Reshaping an antibody interface against Host factor-I protein

The surface that this antibody Fv covered on Host factor-I protein from Paenibacillus centred on a helix near the N-terminus, the loop after it and parts of neighbouring strands.

Target sequence: MKLIDRYNIYFLSLSKITVFLSNGRIVRGHIIQLHDDFLSIHDRTYGPIDIPFQSVVAVAPMSNLRKRTKKKRVVRTQAIPLSQA

Starting antibody: VH: QVQLQQPGAELVKPGASVKLSCKASGYTFTDSTMNWVKQRPGQGLEWIGNINPDDGITNYNEKFKRKATLTVDTSSSTAYMQLSSLTSDDSAVYYCVRQDTETLSWKYWGQGTLVTVSA VL: DIVMTQAAPSVSVTPGESVSISCRSSKSLLRLNGKPYLYWFLQRPGQSPQLLIYRVSNRASGVPDRFSGSGSGTAFTLRISRVEAEDVGVYYCLQMRDRPFTFGAGTKLELK

Predicted complex (target, then binder):
Amino acid sequence: MKLIDRYNIYFLSLSKITVFLSNGRIVRGHIIQLHDDFLSIHDRTYGPIDIPFQSVVAVAPMSNLRKRTKKKRVVRTQAIPLSQA
Amino acid sequence: QVQLQQPGAELVKPGASVKLSCKASGYTFTDSTMNWVKQRPGQGLEWIGNINPDDGITNYNEKFKRKATLTVDTSSSTAYMQLSSLTSDDSAVYYCVRQDTETLSWKYWGQGTLVTVSA
Amino acid sequence: DIVMTQAAPSVSVTPGESVSISCRSSKSLLRLNGKPYLYWFLQRPGQSPQLLIYRVSNRASGVPDRFSGSGSGTAFTLRISRVEAEDVGVYYCLQMRDRPFTFGAGTKLELK
Repeated sequence: MKLIDRYNIYFLSLSKITVFLSNGRIVRGHIIQLHDDFLSIHDRTYGPIDIPFQSVVAVAPMSNLRKRTKKKRVVRTQAIPLSQA
Repeated sequence: QVQLQQPGAELVKPGASVKLSCKASGYTFTDSTMNWVKQRPGQGLEWIGNINPDDGITNYNEKFKRKATLTVDTSSSTAYMQLSSLTSDDSAVYYCVRQDTETLSWKYWGQGTLVTVSA
Repeated sequence: DIVMTQAAPSVSVTPGESVSISCRSSKSLLRLNGKPYLYWFLQRPGQSPQLLIYRVSNRASGVPDRFSGSGSGTAFTLRISRVEAEDVGVYYCLQMRDRPFTFGAGTKLELK
């Protein structure tokens, strides 16, 4: 499977993805569109961001991450008997 | 076995709204995008839009953007499409269709709901 | 929007013979060495559409090998060899390169 085919799967399946950029920056969102030499992704802070394919180091789907991060807020308890509560 | 269960028919009056259901079973509901397709009697197929059940993100065909609203209820593994301001042009069979994640293929279709808009 | 054209609204075929159904797109369905996202469906009378071929040439599970797909960027063909009575229905192509996803108008297969 070529990387462009993977991008098409994410684009067409509405997958939320994490994109790792060559400058060390991370962008998360849904692919808005695929172009010949770049992808457009909706970033929560900056809106649409155009990412040249050559600037991408890695891509990861986020479908399972939401299951793990939906953990309940933890009610604090008095767990330490000496000085902390 | 993947199954998408839709009601067979809905009879509605012009100007009303209807909410069509599509109950999924035999797979993890949140893992696959759900598509909706319209077919007027004796006519071709039109894509209405889709929804990712994991986070509720939608895309609509512009033709249907003011007509259809797609939602999901993940607790019941059910996708919904609401059609508003019904007219005779909305009389059609409406299918839900599961999109396969790896092949992006539409192997599993509901049986369709026949919506009839009649005075 | 990508327009999908099935030039023949119907085709007639003698049982046991072969037929081809054509579909053309207004825009290439290719991206950079990627796969074309072109699909074929059969809708038999009174039934939901059935997937026959995905991504140009891959037969869906349970589809007989007498169905085959071929094509390139803008021109695609579904071939049905040894046509049987159960093949009667309307054949649709679908593109999933770009949203909105669009179908051809359909080609009705009839037996002589």

The prefixes H: and L: mark the antibody's heavy and light chains, numbered sequentially rather than by an antibody scheme. Unprefixed residues, such as L12 and H30, belong to the target. All structures and binding effects here were computed, not measured, and may be mistaken. Each step mutated the best design so far, called the reference.

1. H:I51->V + L:R99->L changed an isoleucine that grazed L14 and an arginine that lay against F11 and hydrogen-bonded to the F11 and I32 backbones. Swapping them in was predicted to leave a weaker binder. Valine still grazed L14, while leucine contacted F11 and L12, probably too little to repay the lost hydrogen bonds.

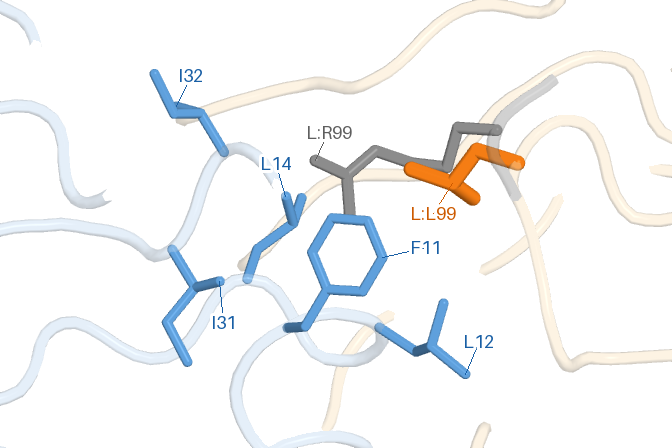
L:R99->L near F11, L12 and I32, with the old side chain gray, the new one orange and target residues blue. Each close-up shows one of several predicted models, with close polar atoms joined by dashes; a bond that most other predictions lack is treated as absent in the text.

2. H:D55->S + L:R99->F replaced the same arginine and an aspartate hydrogen-bonded to H30. Following these mutations, the modelled complex was more stable, and both entered the reference. Serine bonded to the L14 backbone and touched K16, while phenylalanine spanned F11, L12 and L14. H:N52 and H:Q99 also gained bonds to S13. A ring plausibly suited this nonpolar patch, though neither mutation was tested alone.

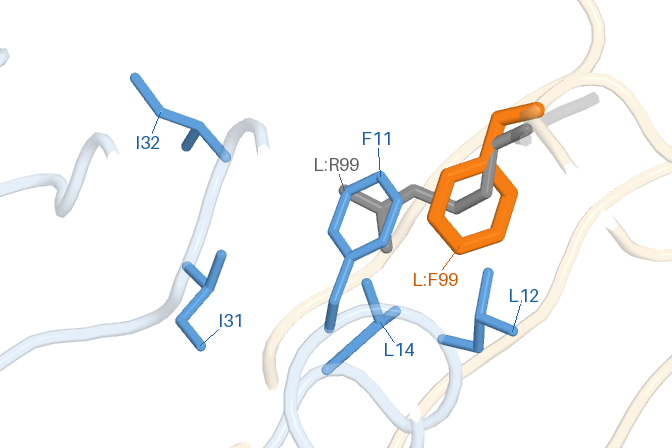
L:R99->F beside F11, L12 and L14.

3. H:T101->L + H:E102->R altered two CDR-H3 residues that only brushed I9. Predicted affinity was retained, and the reference stood. The new side chains also only brushed I9, suggesting that size and charge mattered little at this edge.

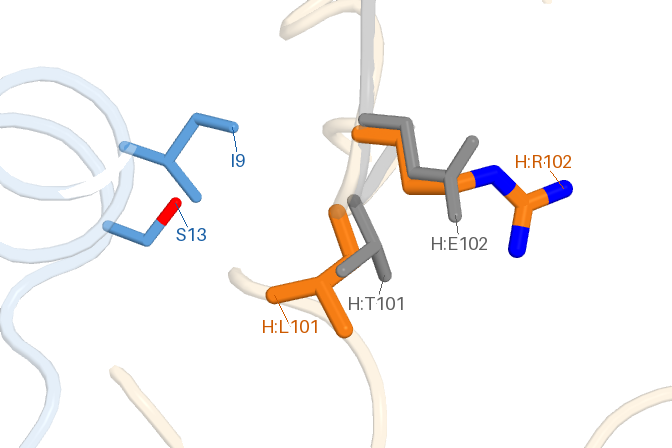
H:T101->L + H:E102->R near I9 and S13.

4. H:I57->T + L:Y37->F changed an isoleucine resting on L14 and H30 and a tyrosine that touched and hydrogen-bonded to N8. The swap gave a weaker predicted binder. Threonine kept both neighbours, while phenylalanine touched N8 and L12 without the bond. Either added polarity beside L14 or the missing tyrosine hydroxyl could have been responsible.

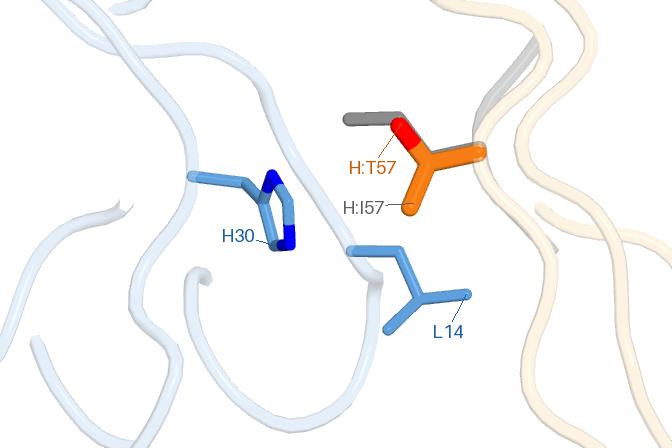
H:I57->T beside L14 and H30.

5. H:N50->R + L:Y37->L replaced that tyrosine again, along with an asparagine in faint contact with L12 and L14. Afterwards, the computed complex was far less stable. Arginine bonded to the F11 and L12 backbones and leucine touched N8 and L12, but the antibody shifted, losing the H:D54 salt bridge to R66 and the H:S55 bond to L14. The long arginine may have lacked room.

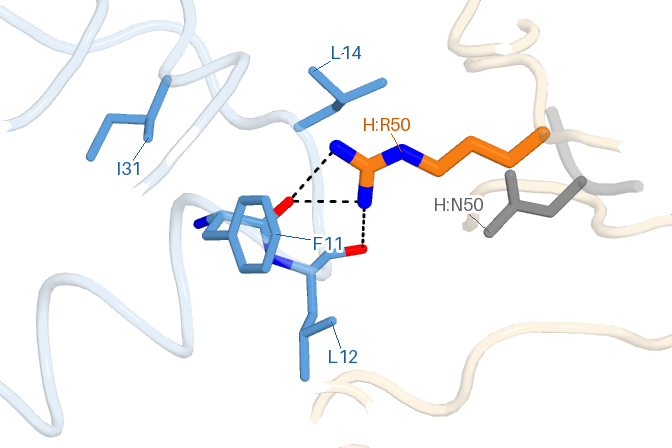
H:N50->R near F11, L12 and L14.

6. L:N33->Y + L:D98->Y changed an asparagine that skimmed K2 and an aspartate that skimmed F11 and Q33. Predicted affinity diminished versus the reference. L:Y33 lay against K2 and I4, while L:Y98 found no lasting partner. Nearby, L:R31 exchanged its bond to the L34 backbone for a salt bridge with D5, perhaps a poor trade.

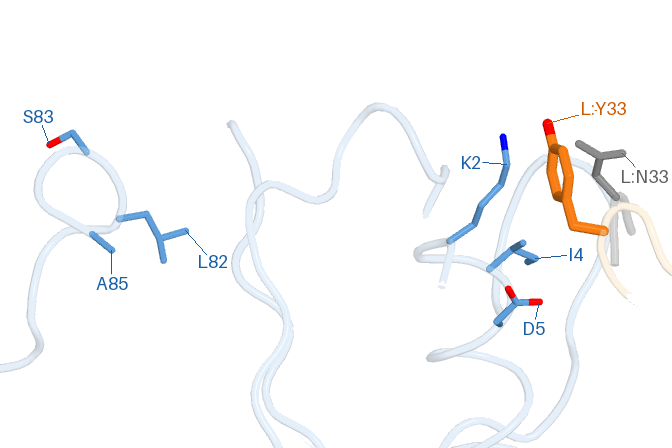
L:N33->Y near K2, I4 and D5.

7. H:N52->K + L:F99->W replaced an asparagine that bonded to the S13 backbone and touched L14, and the ring covering F11, L12 and L14. Swapping them in was expected to weaken binding. Tryptophan kept the ring's partners, but lysine kept only L14, and H:S55 and H:Q99 lost bonds to L14 and S13, respectively. Disruption of this polar network was a likely cause.

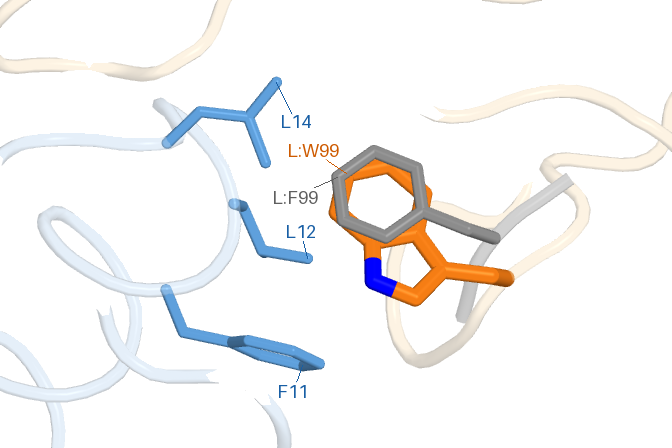
L:F99->W beside F11, L12 and L14.

8. H:N52->I + L:D98->L changed the same asparagine and the aspartate at the fringe of F11 and Q33. Following these mutations, the complex was predicted to be far less stable. The antibody could not be placed reliably, so no contacts explained the result. Isoleucine's inability to make a side-chain hydrogen bond to S13 was one possibility.

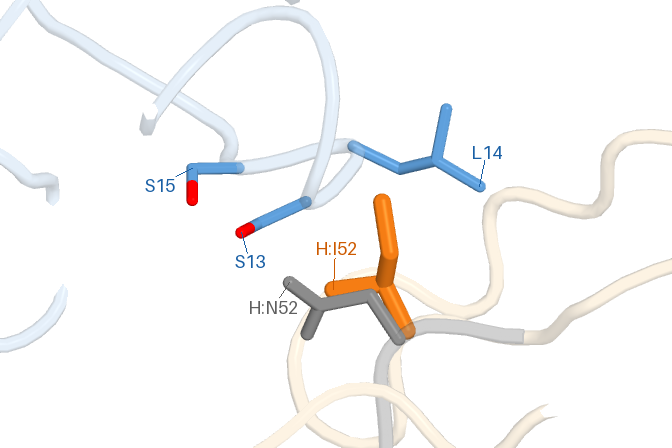
H:N52->I near S13, L14 and S15, with the variant laid onto the earlier design's pose.

9. L:R31->N + L:F101->K replaced an arginine bonded to the L34 backbone and a phenylalanine resting on L12. Computed affinity fell below that of the reference. Asparagine merely grazed N8 and lysine hardly reached L12. L:K35 gained a salt bridge to D5, but H:D54 lost its own to R66. Both shorter reach and a charge beside a nonpolar patch may have hurt.

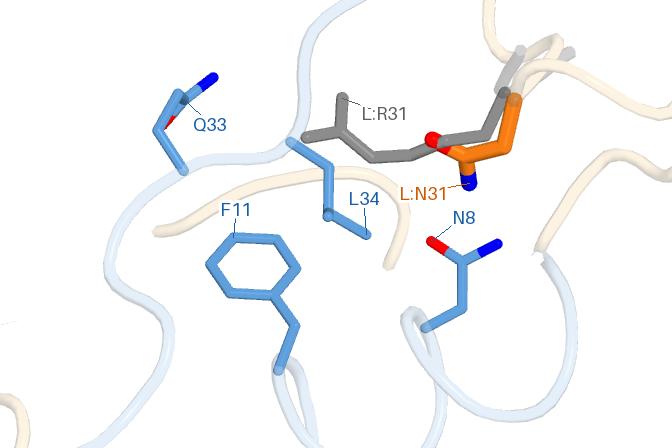
L:R31->N near N8, Q33 and L34.

10. L:Y37->F + L:D98->A removed the hydroxyl bonded to N8 and the aspartate skimming F11 and Q33. The swap left an about equally good predicted binder and was not kept. Phenylalanine contacted N8 and L12, and alanine made no persistent contact. The hydroxyl thus seemed dispensable, pointing to H:I57->T as the likelier cost in step 4.

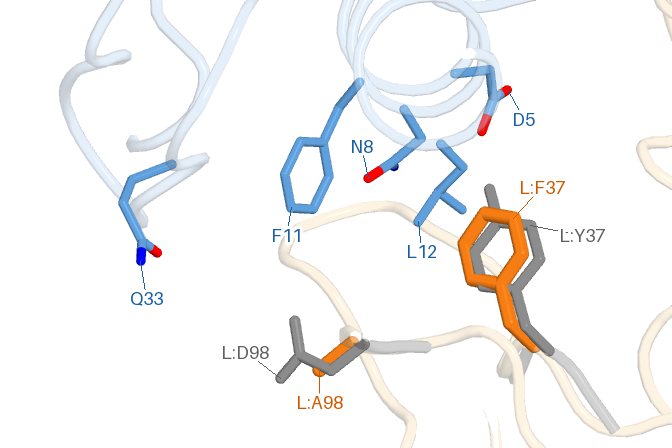
L:Y37->F + L:D98->A near N8, F11, L12 and Q33.

11. L:F99->L + L:F101->I replaced two CDR-L3 rings, the first covering F11, L12 and L14, the second L12. Following the change, the modelled complex was less stable. Leucine no longer reached L14, isoleucine had no steady partner, and the R66 salt bridge disappeared. Smaller aliphatic side chains apparently covered this patch less well.

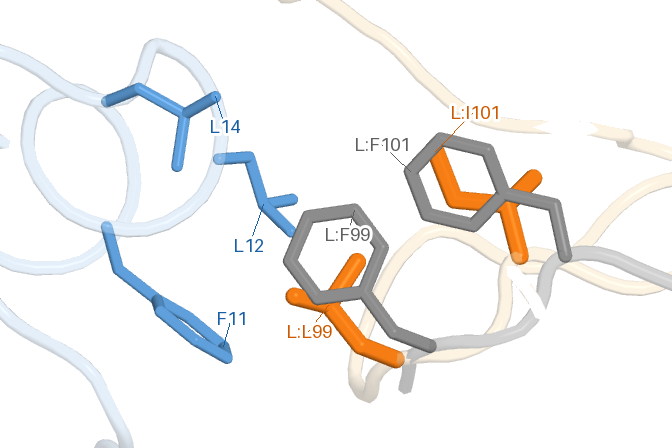
L:F99->L + L:F101->I near F11, L12 and L14.

12. H:S55->N + L:G34->S changed a serine that bonded to the L14 backbone and touched K16, and a glycine with no lasting contact. Predicted affinity improved, and this pair joined the reference. Asparagine preserved the old contacts, while L:S34 met I4 and hydrogen-bonded to D5 and N8. Its neighbours L:R31, L:N33 and L:Y37 also gained contacts. Closer engagement of CDR-L1 seemed a likely reason, although the two mutations were not separated.

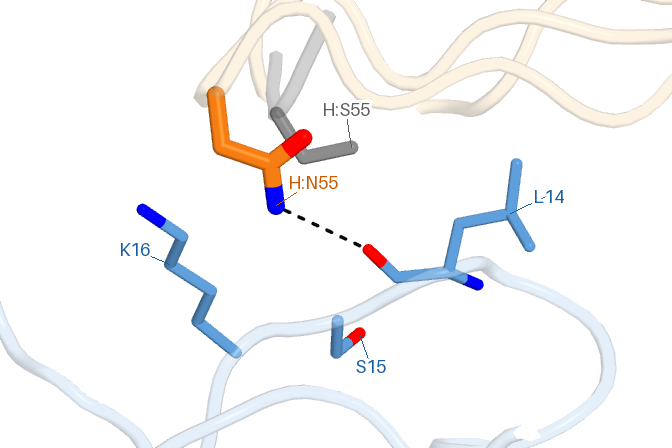
H:S55->N beside L14, S15 and K16.

13. H:D31->Y + H:N55->L replaced an aspartate that brushed K72 and the new asparagine at L14 and K16. Swapping them in produced a weaker binder in the model. Tyrosine found no regular partner, and leucine kept K16 but could not bond to the L14 backbone. Losing that bond, which serine and asparagine had both supplied, probably contributed.

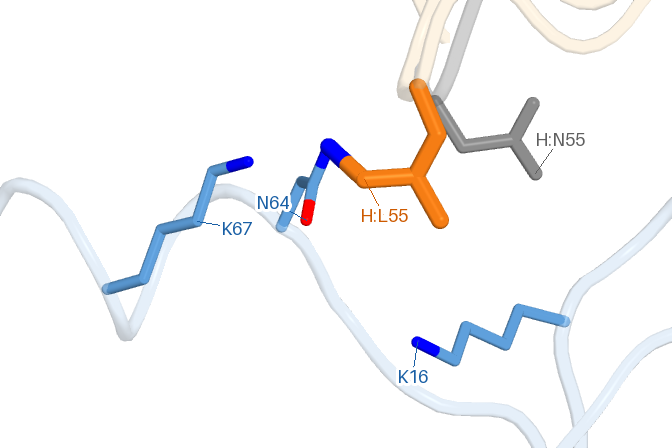
H:N55->L near K16, N64 and K67, with the old binder laid onto the new pose.

14. H:I57->D + L:Y37->H changed the isoleucine lying across L14, K16 and H30, and the tyrosine that now bonded to D5 and touched N8. Afterwards, the predicted complex was far less stable. Aspartate bonded to H30 but gave up the nonpolar contacts, histidine scarcely reached N8, and L:S34 lost I4. As in step 4, a polar residue at H:57 appeared costly, though histidine may have shared the blame.

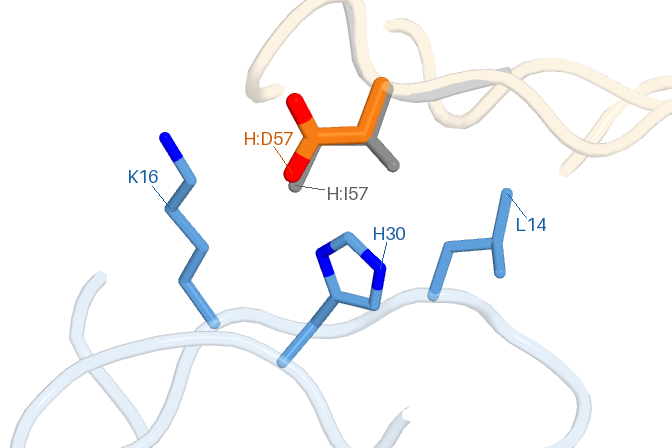
H:I57->D near L14, K16 and H30.

15. H:I51->A + H:E102->I altered residues that grazed L14 and I9, respectively. Computed affinity stayed about level, and the reference was unchanged. Alanine had no steady contact and isoleucine only brushed M1 and I9, consistent with both positions being peripheral.

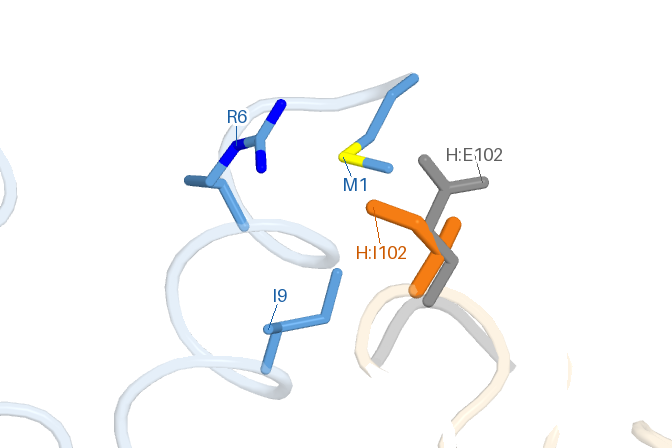
H:E102->I near M1, R6 and I9.

16. H:T33->R + L:R55->T replaced a threonine bonded to the S13 backbone and an arginine salt-bridged to D5. The swap was predicted to leave a far weaker binder. H:R33 kept the S13 bond and added one to S15, but H:N52 lost contacts with S13 and L14, H:N55 lost K16, and L:T55 lacked a partner. Crowding of CDR-H2, the missing salt bridge or both could have explained the drop.

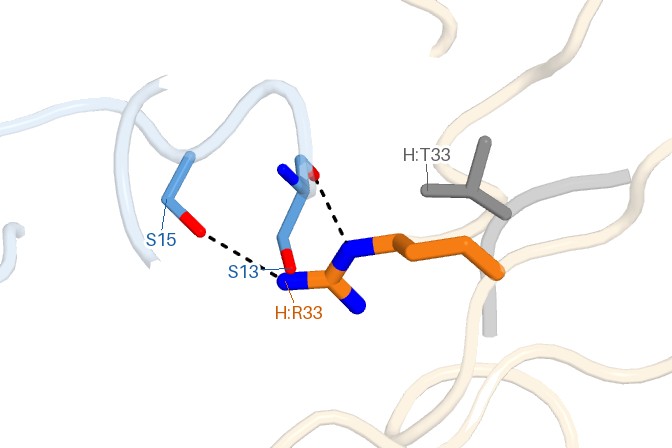
H:T33->R beside S13 and S15.

17. H:I51->V + L:F99->Y revisited the isoleucine grazing L14 and the ring over F11, L12 and L14. Following these mutations, the modelled complex was about equally stable, and neither was kept. Valine still grazed L14, while tyrosine covered the same patch and added bonds to the F11 and L12 backbones. Those bonds perhaps only repaid the cost of removing the hydroxyl from water.

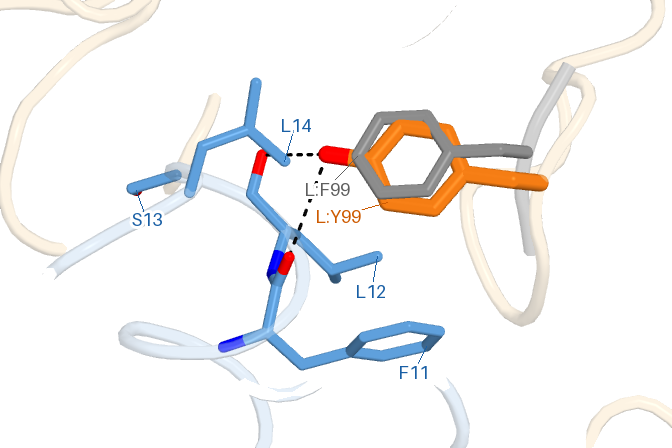
L:F99->Y near F11, L12, S13 and L14.

18. L:Y37->K + L:F101->W changed the tyrosine at D5 and N8 and the phenylalanine on L12. Predicted affinity diminished greatly versus the reference. Lysine touched N8 and L12 without bonding to D5, and tryptophan reached F11 and L12. However, L:R55 lost its D5 salt bridge and L:F99 lost L12, suggesting that the new charge or the larger ring had disturbed its neighbours.

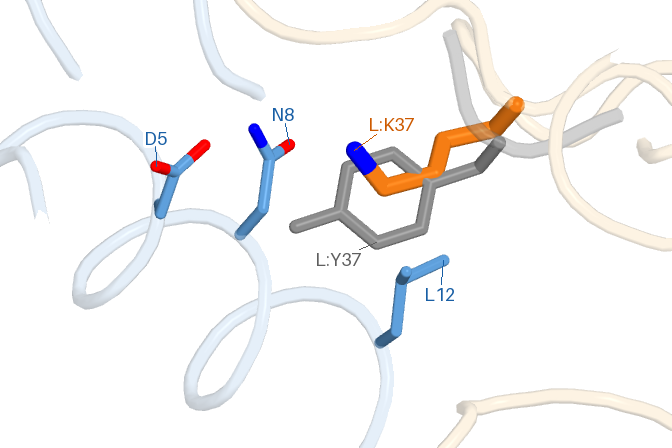
L:Y37->K near D5, N8 and L12.

The best design came from step 12 and carried H:D55->N + L:G34->S + L:R99->F relative to the start. It was predicted to bind far better than the starting antibody, with a confidently modelled interface.

Final antibody: VH: QVQLQQPGAELVKPGASVKLSCKASGYTFTDSTMNWVKQRPGQGLEWIGNINPDNGITNYNEKFKRKATLTVDTSSSTAYMQLSSLTSDDSAVYYCVRQDTETLSWKYWGQGTLVTVSA VL: DIVMTQAAPSVSVTPGESVSISCRSSKSLLRLNSKPYLYWFLQRPGQSPQLLIYRVSNRASGVPDRFSGSGSGTAFTLRISRVEAEDVGVYYCLQMRDFPFTFGAGTKLELK

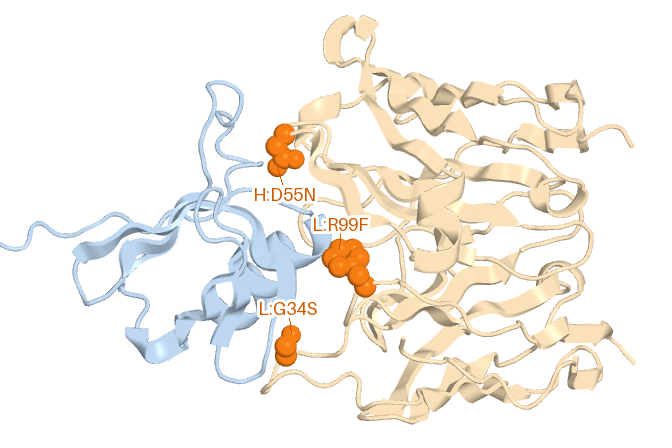
The final complex, with the target pale blue, the antibody pale orange and side chains differing from the start as orange spheres.

The predictions favored a binder that covered F11, L12 and L14 with well-fitting nonpolar groups: phenylalanine or tyrosine at L:99, phenylalanine at L:101 and isoleucine at H:57. The unmutated H:L104 added contacts with I9 and L12. Beside this patch, they favored compact polar side chains bonding to the S13 and L14 backbones, namely H:T33, H:N52 and asparagine or serine at H:55. Around I4, D5 and N8, the preferred arrangement held serine at L:34, tyrosine or phenylalanine at L:37, and L:R31 reaching across to L34. Salt bridges from L:R55 to D5 and H:D54 to R66 flanked the site.

Because mutations came in pairs, these preferences remained inferences. The predictions argued against long charged residues at H:33, H:50 and H:52, nonpolar ones at H:52 and H:55, polar ones at H:57, and loss of the six-membered rings at L:37, L:99 and L:101. H:51, H:101 and H:102 appeared tolerant but offered no gain. Above all, the predictions favored new contacts that left the neighbouring ones intact.